Researcher: The target is a YhcH/YjgK/YiaL family protein from Planctomycetia.

Target sequence: MIVSTLAEAGRYQALHPRFAKAFEYLRSLSPSNFAEGRHEIDGDDLFAIAWAGFGNGQADAVLEAHRKYIDIQYVVSGFDVMGWRPLEACERPKQAYDAEKDLAFYFDRPDCWCRVPAGSFAIFYPEDVHAPLAATTSMKKVVVKVKLD

Starting binder: GNYSDYVLSYFFAYIDEDGNPRYNIKLSTKDGEILFSALITEEELEEIIEEYSDKMEVEEIDIH

Predicted structure:
């Protein structure tokens, strides 16, 4: 798991060939050009989902994992709270991996919680099981999906 | 305003402990003000969509 600011994103750009284009997309965002929905950056290899809403609080946040994509979860306005647990520590499957949705869920609880404010992001690899949307106030956020080769 | 000023959006959240789907739903203005949000059952979502889909914009936004 990586938690950082968009201003420092260049530090992490070499970790994946598509990160440069992902961070360029995020730098173009502002509250004034925010539009909910799917935005293709490079087809299914790199796309973003923009969403505005409230989180469900920490008690109702659920650990989820992906196998086909890396998540870059960026906050445009407000903040999110995101839980984290390593996949190897998750012992209680809640929902088995669904290849159509690229999604699995766990009953395990996060080992830590991070407040991610506007201008900041978290990067979750497949080994980073995460519980996003744990804040209780309104936010605007974007999840960039970076396809694993 | 009237119903045409609103957008209803939702996404599948997870399968609960009893095996039932749960959904996040929100009601917002077209200017982006969020008036209501909740974690609801599939049956509640179906009822809301049935009542409001001919009155306002309804969309699914999957944030997973």
């Amino acid at each position: 798991m990586i938690v950082s600011t968009l201003a420092e994103a260049g530090r992490y750009q070499a970790l994946h060939p598509r990160f440069a284009k992902a961070f360029e997309y995020l730098r173009s965002l502002s509250p004034s050009n925010f539009a909910e929905g799917r935005h293709e950056i490079d087809g299914d290899d790199l796309f973003a989902i923009a969403w505005a809403g409230f989180g469900n609080g920490q008690a109702d946040a659920v650990l989820e994992a992906h196998r086909k994509y890396i998540d870059i979860q960026y906050v445009v306005s407000g903040f999110d709270v995101m839980g984290w647990r390593p996949l190897e520590a998750c012992e209680r499957p809640k929902q088995a991996y669904d290849a159509e949705k690229d999604l699995a869920f766990y009953f395990d609880r996060p080992d830590c919680w991070c407040r991610v404010p506007a201008g900041s992001f978290a990067i979750f690899y497949p080994e980073d099981v995460h519980a996003p949307l744990a804040a209780t106030t309104s936010m605007k956020k974007v999840v960039v999906k970076v396809k694993l080769d | 305003g009237n119903y045409s000023d609103y957008v209803l959006s939702y996404f599948f959240a997870y399968i609960d402990e009893d095996g039932n789907p749960r959904y996040n739903i929100k009601l917002s203005t077209k200017d982006g003000e969020i008036l209501f949000s909740a974690l609801i059952t599939e049956e509640e979502l179906e009822e809301i969509i049935e009542e409001y889909s001919d009155k306002m914009e309804v969309e699914e936004i999957d944030i997973h």

Modeller: All structures and outcomes here are computed predictions about the interface, not measurements.

Researcher: What does p.Ile61Leu/p.His64Asp do to the binder?

Modeller: It is predicted to bind far worse, with no reliable placement on the target. In the starting design, the baseline for now, Ile61 rests against target Glu36 and Trp51. Binder His64 hydrogen-bonds to target Glu64, contacts Leu103 and Phe105, and bonds through its backbone to Lys145. Aspartate beside that glutamate could be repelled, though either substitution may be responsible.

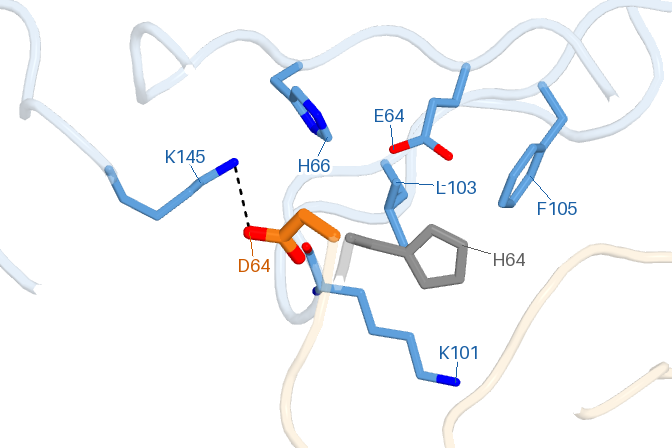
Binder p.His64Asp near target Glu64, Phe105 and Lys145, with the old side chain gray, the new one orange and target residues blue. Each close-up shows one of several predicted models, with close polar atoms joined by dashes; the text follows the consensus of the predictions, so the two can differ.

Researcher: And p.Ile61His/p.His64Trp?

Modeller: This is also expected to reduce affinity sharply, and its position on the target is uncertain. Histidine is more polar than the isoleucine that meets target Trp51, while tryptophan may be too bulky for the site beside target Glu64.

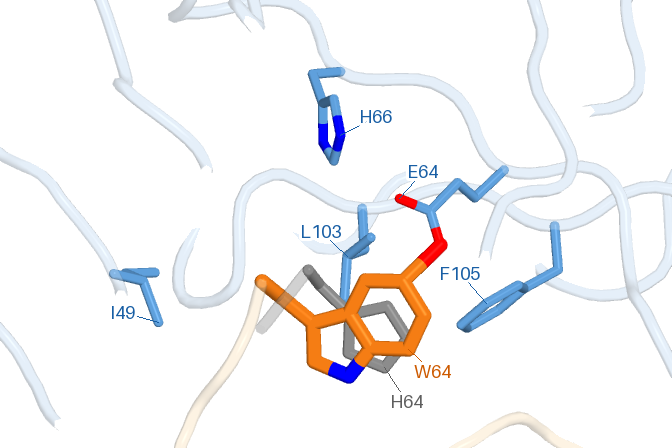
Binder p.His64Trp with target Glu64, His66, Leu103 and Phe105.

Researcher: What about p.Tyr14His/p.Leu39Ile?

Modeller: The pair is predicted to bind better and becomes the baseline. On the binder's first strand, Tyr14 touches target Val62 and Phe105, whereas the smaller histidine keeps only Val62 in this model. Binder residue 39, on the third strand, grazes target Asn56 either way. These contacts do not explain the gain.

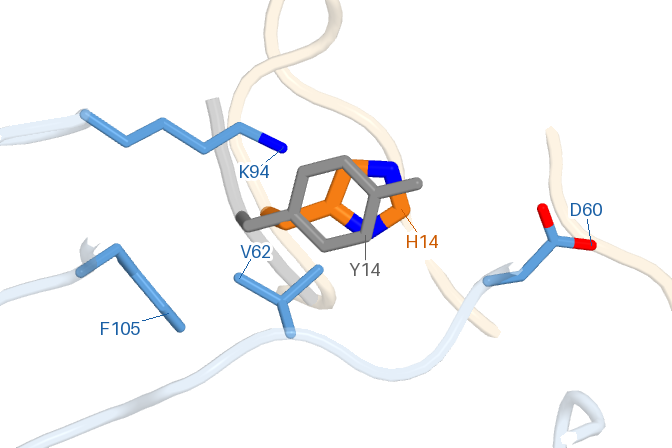
Binder p.Tyr14His beside target Val62, Lys94 and Phe105.

Researcher: How does p.His14Trp/p.Ile34Gln compare?

Modeller: It is predicted to bind more weakly than the baseline. Binder Trp14 keeps target Val62 and reaches Lys94, while Gln34, in a binder loop, lies against target Gly53 and Phe54 as isoleucine does. A polar amide may suit that nonpolar patch less well, but the two effects are not separated.

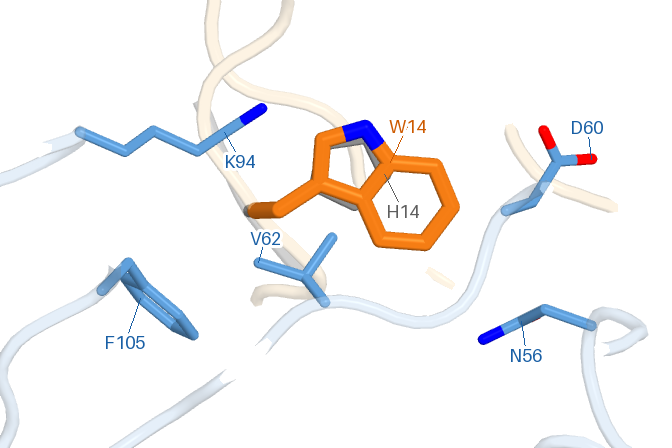
Binder p.His14Trp near target Val62, Lys94 and Phe105.

Researcher: What happens with p.Ile34Ser/p.His64Tyr?

Modeller: A large reduction in affinity is expected. Binder Ser34 trades its contact with target Gly53 and Phe54 for a hydrogen bond to the Ala52 backbone. Binder Tyr64 keeps histidine's neighbours but loses the hydrogen bond to target Glu64. Binder Ile61 also leaves target Glu36 and Gly37, and new contacts elsewhere apparently do not compensate.

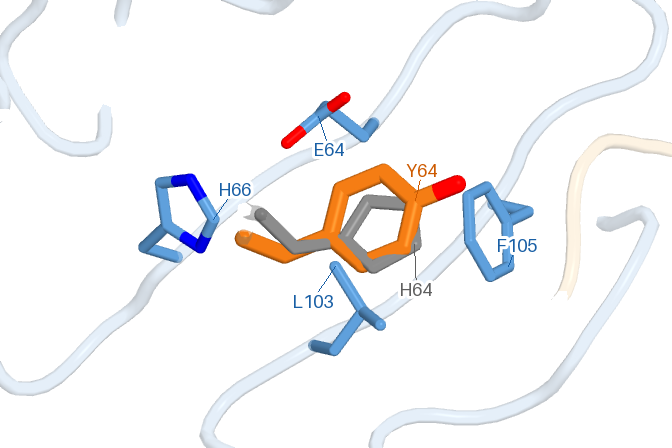
Binder p.His64Tyr among target Glu64, His66, Leu103 and Phe105.

Researcher: And p.Lys26Trp alone?

Modeller: It is predicted to diminish binding greatly, leaving no dependable model of the complex. Lys26, on the binder's second strand, forms a salt bridge with target Glu36 and a hydrogen bond to the Ala52 backbone. Tryptophan has no charge to offer, and its rigid rings probably crowd this polar site.

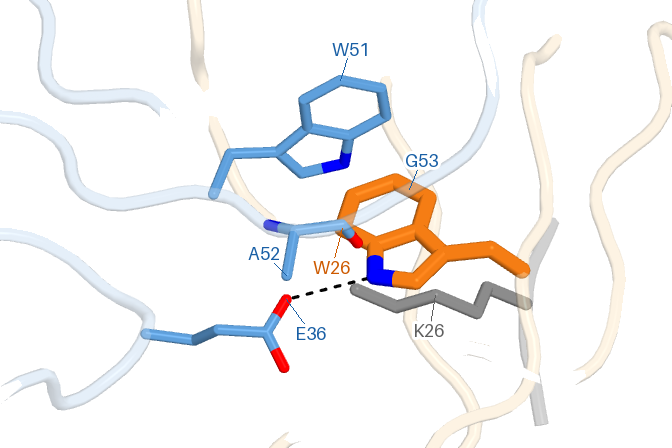
Binder p.Lys26Trp by target Glu36, Trp51 and Ala52.

Researcher: What does p.Phe11Leu/p.Ile63Val give?

Modeller: That candidate is predicted to bind worse. Leu11, on the binder's first strand, still meets target Trp51, and Val63, near the binder's end, keeps target Ile49 and Trp51 and adds Val143. Both side chains are smaller, however, and binder Ile61 and His64 lose target Gly37 and Phe105, respectively. Looser packing is a plausible cause.

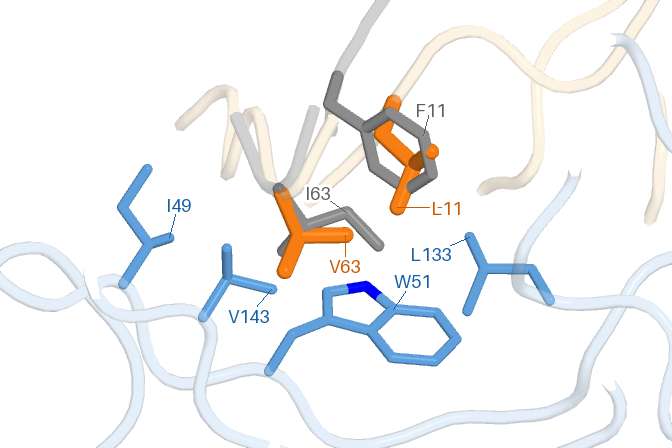
Binder p.Phe11Leu/p.Ile63Val around target Ile49, Trp51 and Val143.

Researcher: How about p.Ser9Thr/p.Ile15Val?

Modeller: These substitutions are expected to enhance affinity, and both are carried forward. Binder residue 9 has no lasting target contact either way. Residue 15 keeps its backbone hydrogen bond to target Lys94 while its packing shifts from Gln95 to Lys94, and binder His64 gains a backbone bond to target His66. Threonine favours strands, so it might steady the binder's first strand, but neither substitution can be credited alone.

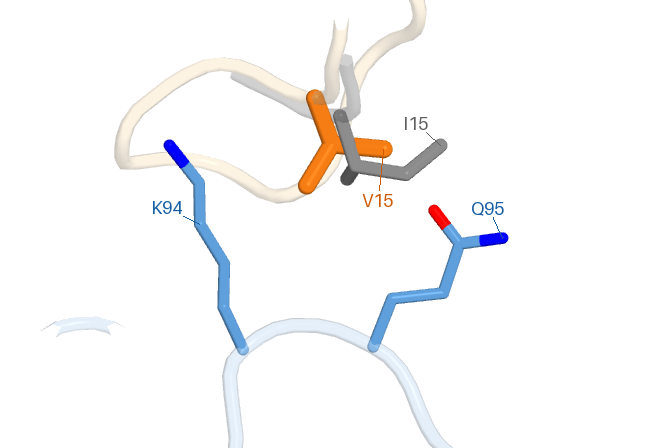
Binder p.Ile15Val next to target Lys94 and Gln95.

Researcher: What follows from p.Asp16Tyr/p.Lys26Met?

Modeller: Much weaker binding is predicted. Binder residue 16 only brushes target Lys94, before and after. Binder Met26 touches target Gly53 but gives up lysine's bonds to Glu36 and Ala52, and binder His64 loses its bond to target His66. Placing a nonpolar side chain at a polar site may outweigh the contacts gained elsewhere, though Tyr16 could contribute.

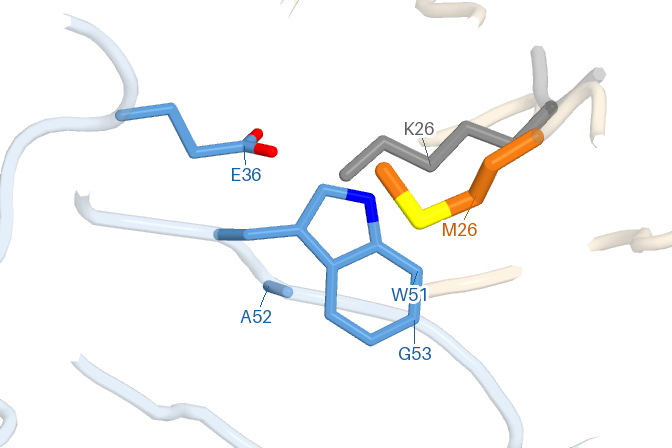
Binder p.Lys26Met near target Glu36, Ala52 and Gly53.

Researcher: And p.His14Trp/p.Lys26Asn?

Modeller: Predicted affinity is essentially unchanged, so the baseline stays. Binder Trp14 spreads across target Val62, Lys94 and Phe105, while Asn26 loses lysine's bonds and leans on target Trp51. The salt bridge therefore seems dispensable in this combination. A small polar residue may be tolerated there, or the added contacts, including tryptophan's, may offset a loss.

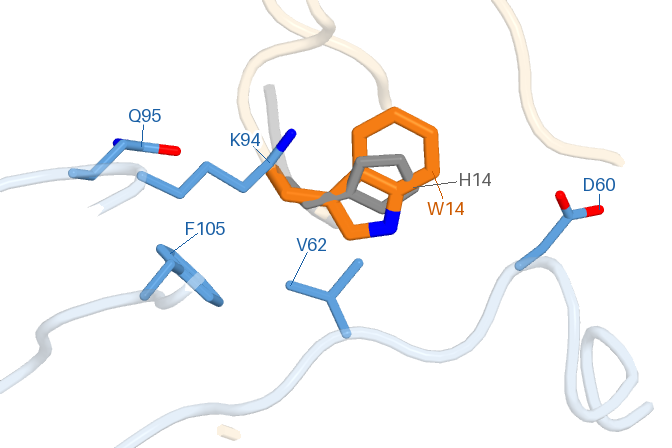
Binder p.His14Trp with target Val62, Lys94, Gln95 and Phe105.

Researcher: What is the effect of p.Phe11Lys?

Modeller: The binder is predicted to bind far more weakly, and it finds no convincing position on the target. Its Phe11 normally lies against target Trp51. Lysine removes that aromatic pairing and probably brings a charge into a hydrophobic patch, where shedding water is costly.

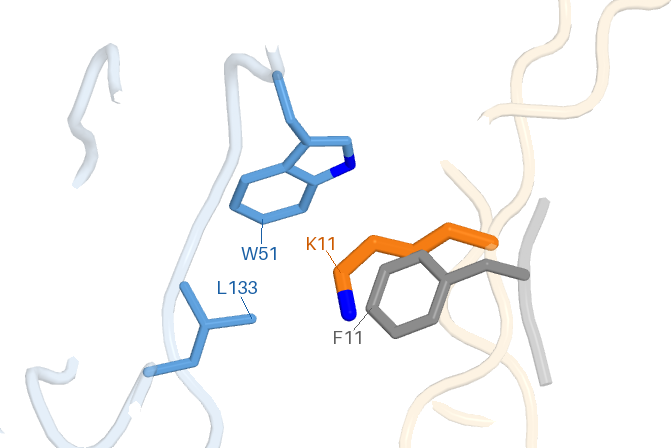
Binder p.Phe11Lys beside target Trp51 and Leu133.

Researcher: And p.Ser37Gln?

Modeller: This substitution is predicted to boost binding and joins the baseline. Ser37, on the binder's third strand, scarcely reaches target Phe54. The longer glutamine both lies against that residue and hydrogen-bonds to its backbone, which likely accounts for the gain. Binder Phe12 also picks up target Leu103.

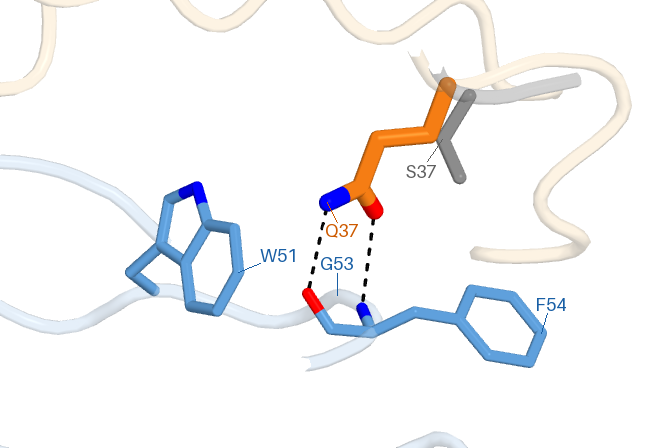
Binder p.Ser37Gln near target Trp51, Gly53 and Phe54.

Researcher: How does p.Phe11Met fare?

Modeller: It is expected to reduce affinity. Methionine still touches target Trp51, but binder Phe12, His14 and Ile63 lose target Leu103, Phe105 and Val143, respectively, although Ile63 gains Leu133. Together with the leucine and lysine candidates, this suggests that hydrophobicity helps at binder position 11 and that a flat aromatic ring fits best.

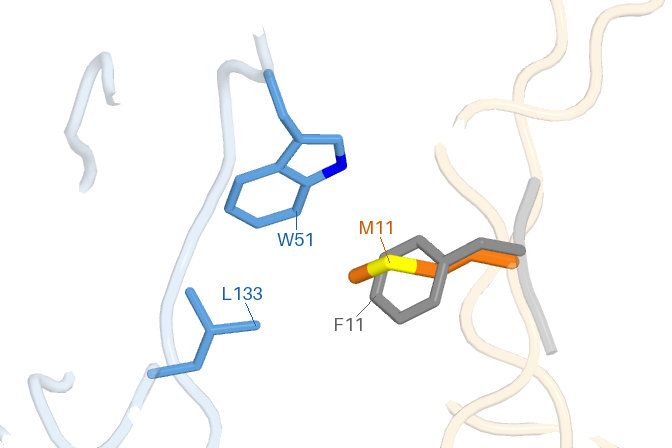
Binder p.Phe11Met with target Trp51 and Leu133.

Researcher: What about p.Asn24Val?

Modeller: It is predicted to bind about as well as the baseline and is not kept. Asn24, on the binder's second strand, only skims target Trp51 and Asn56. Valine makes no consistent contact, while binder Gln37 gains one with Trp51. The asparagine seems to contribute little.

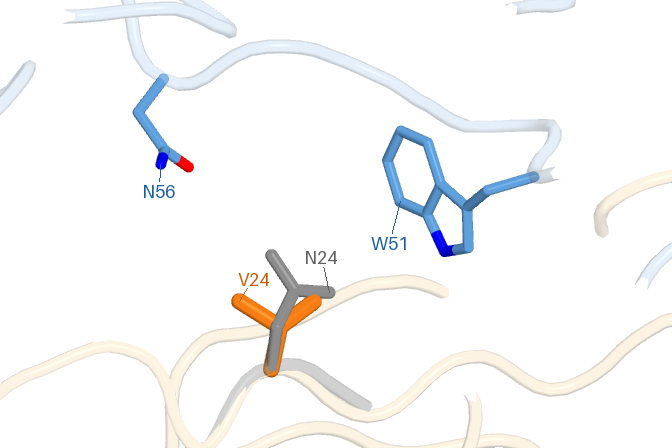
Binder p.Asn24Val near target Trp51 and Asn56.

Researcher: And p.Glu17Asp/p.Ile63Leu?

Modeller: No real change in affinity is expected, so the baseline stands. Asp17, in a binder loop, forms a salt bridge with target Lys94 that glutamate does not, though exposed bridges often add little. Binder Leu63 keeps target Trp51 and Val143 and exchanges Ile49 for Leu133, plausibly an even hydrophobic trade.

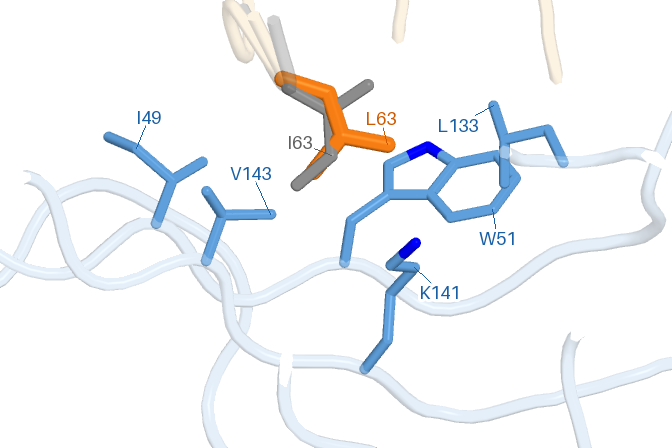
Binder p.Ile63Leu among target Ile49, Trp51, Leu133 and Val143.

Researcher: What does p.Phe12Leu/p.Gln37Phe do?

Modeller: It is predicted to diminish binding substantially. Binder Leu12 retains target Phe105 but no longer reaches Leu103, and binder His14 loses Phe105. Binder Phe37 still touches target Phe54, but its ring cannot hydrogen-bond to that backbone. Either loss could matter.

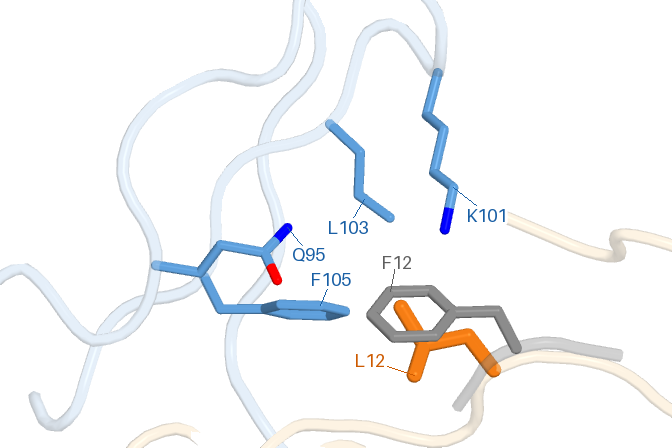
Binder p.Phe12Leu beside target Leu103 and Phe105.

Researcher: Which design is best overall?

Modeller: The one carrying p.Ser9Thr/p.Tyr14His/p.Ile15Val/p.Ser37Gln/p.Leu39Ile. It is predicted to bind far more tightly than the starting design, with a confidently modelled interface.

Final binder: GNYSDYVLTYFFAHVDEDGNPRYNIKLSTKDGEILFQAIITEEELEEIIEEYSDKMEVEEIDIH

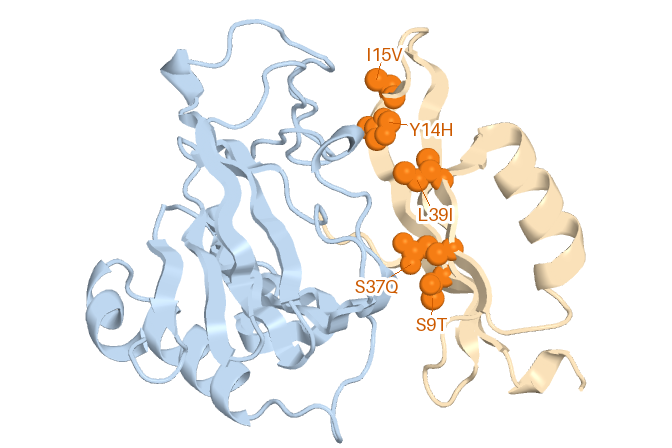
The final complex, with the target pale blue, the binder pale orange and side chains that differ from the start as orange spheres.

Researcher: So what does this target want from a binder?

Modeller: The predictions favour hydrophobic cover for target Trp51 and its neighbours, supplied by binder Phe11, Ile61 and Ile63, with leucine apparently acceptable at 63. They also favour binder Phe12 against target Leu103 and Phe105, His14 by Val62, Val15 by Gln95, and Ile34 over Gly53 and Phe54.

The preferred polar contacts are binder Gln37 to the target Phe54 backbone, Lys26 to target Glu36 and Ala52, and His64 to target Glu64, although His64 is only ever changed alongside another residue.

The models argue against a charged or non-aromatic residue at binder position 11 and a large hydrophobic one at 26. Less certainly, since the evidence comes from paired substitutions, they discourage shrinking Phe12, making position 34 polar, or giving up the hydrogen bonds at 37 and 64.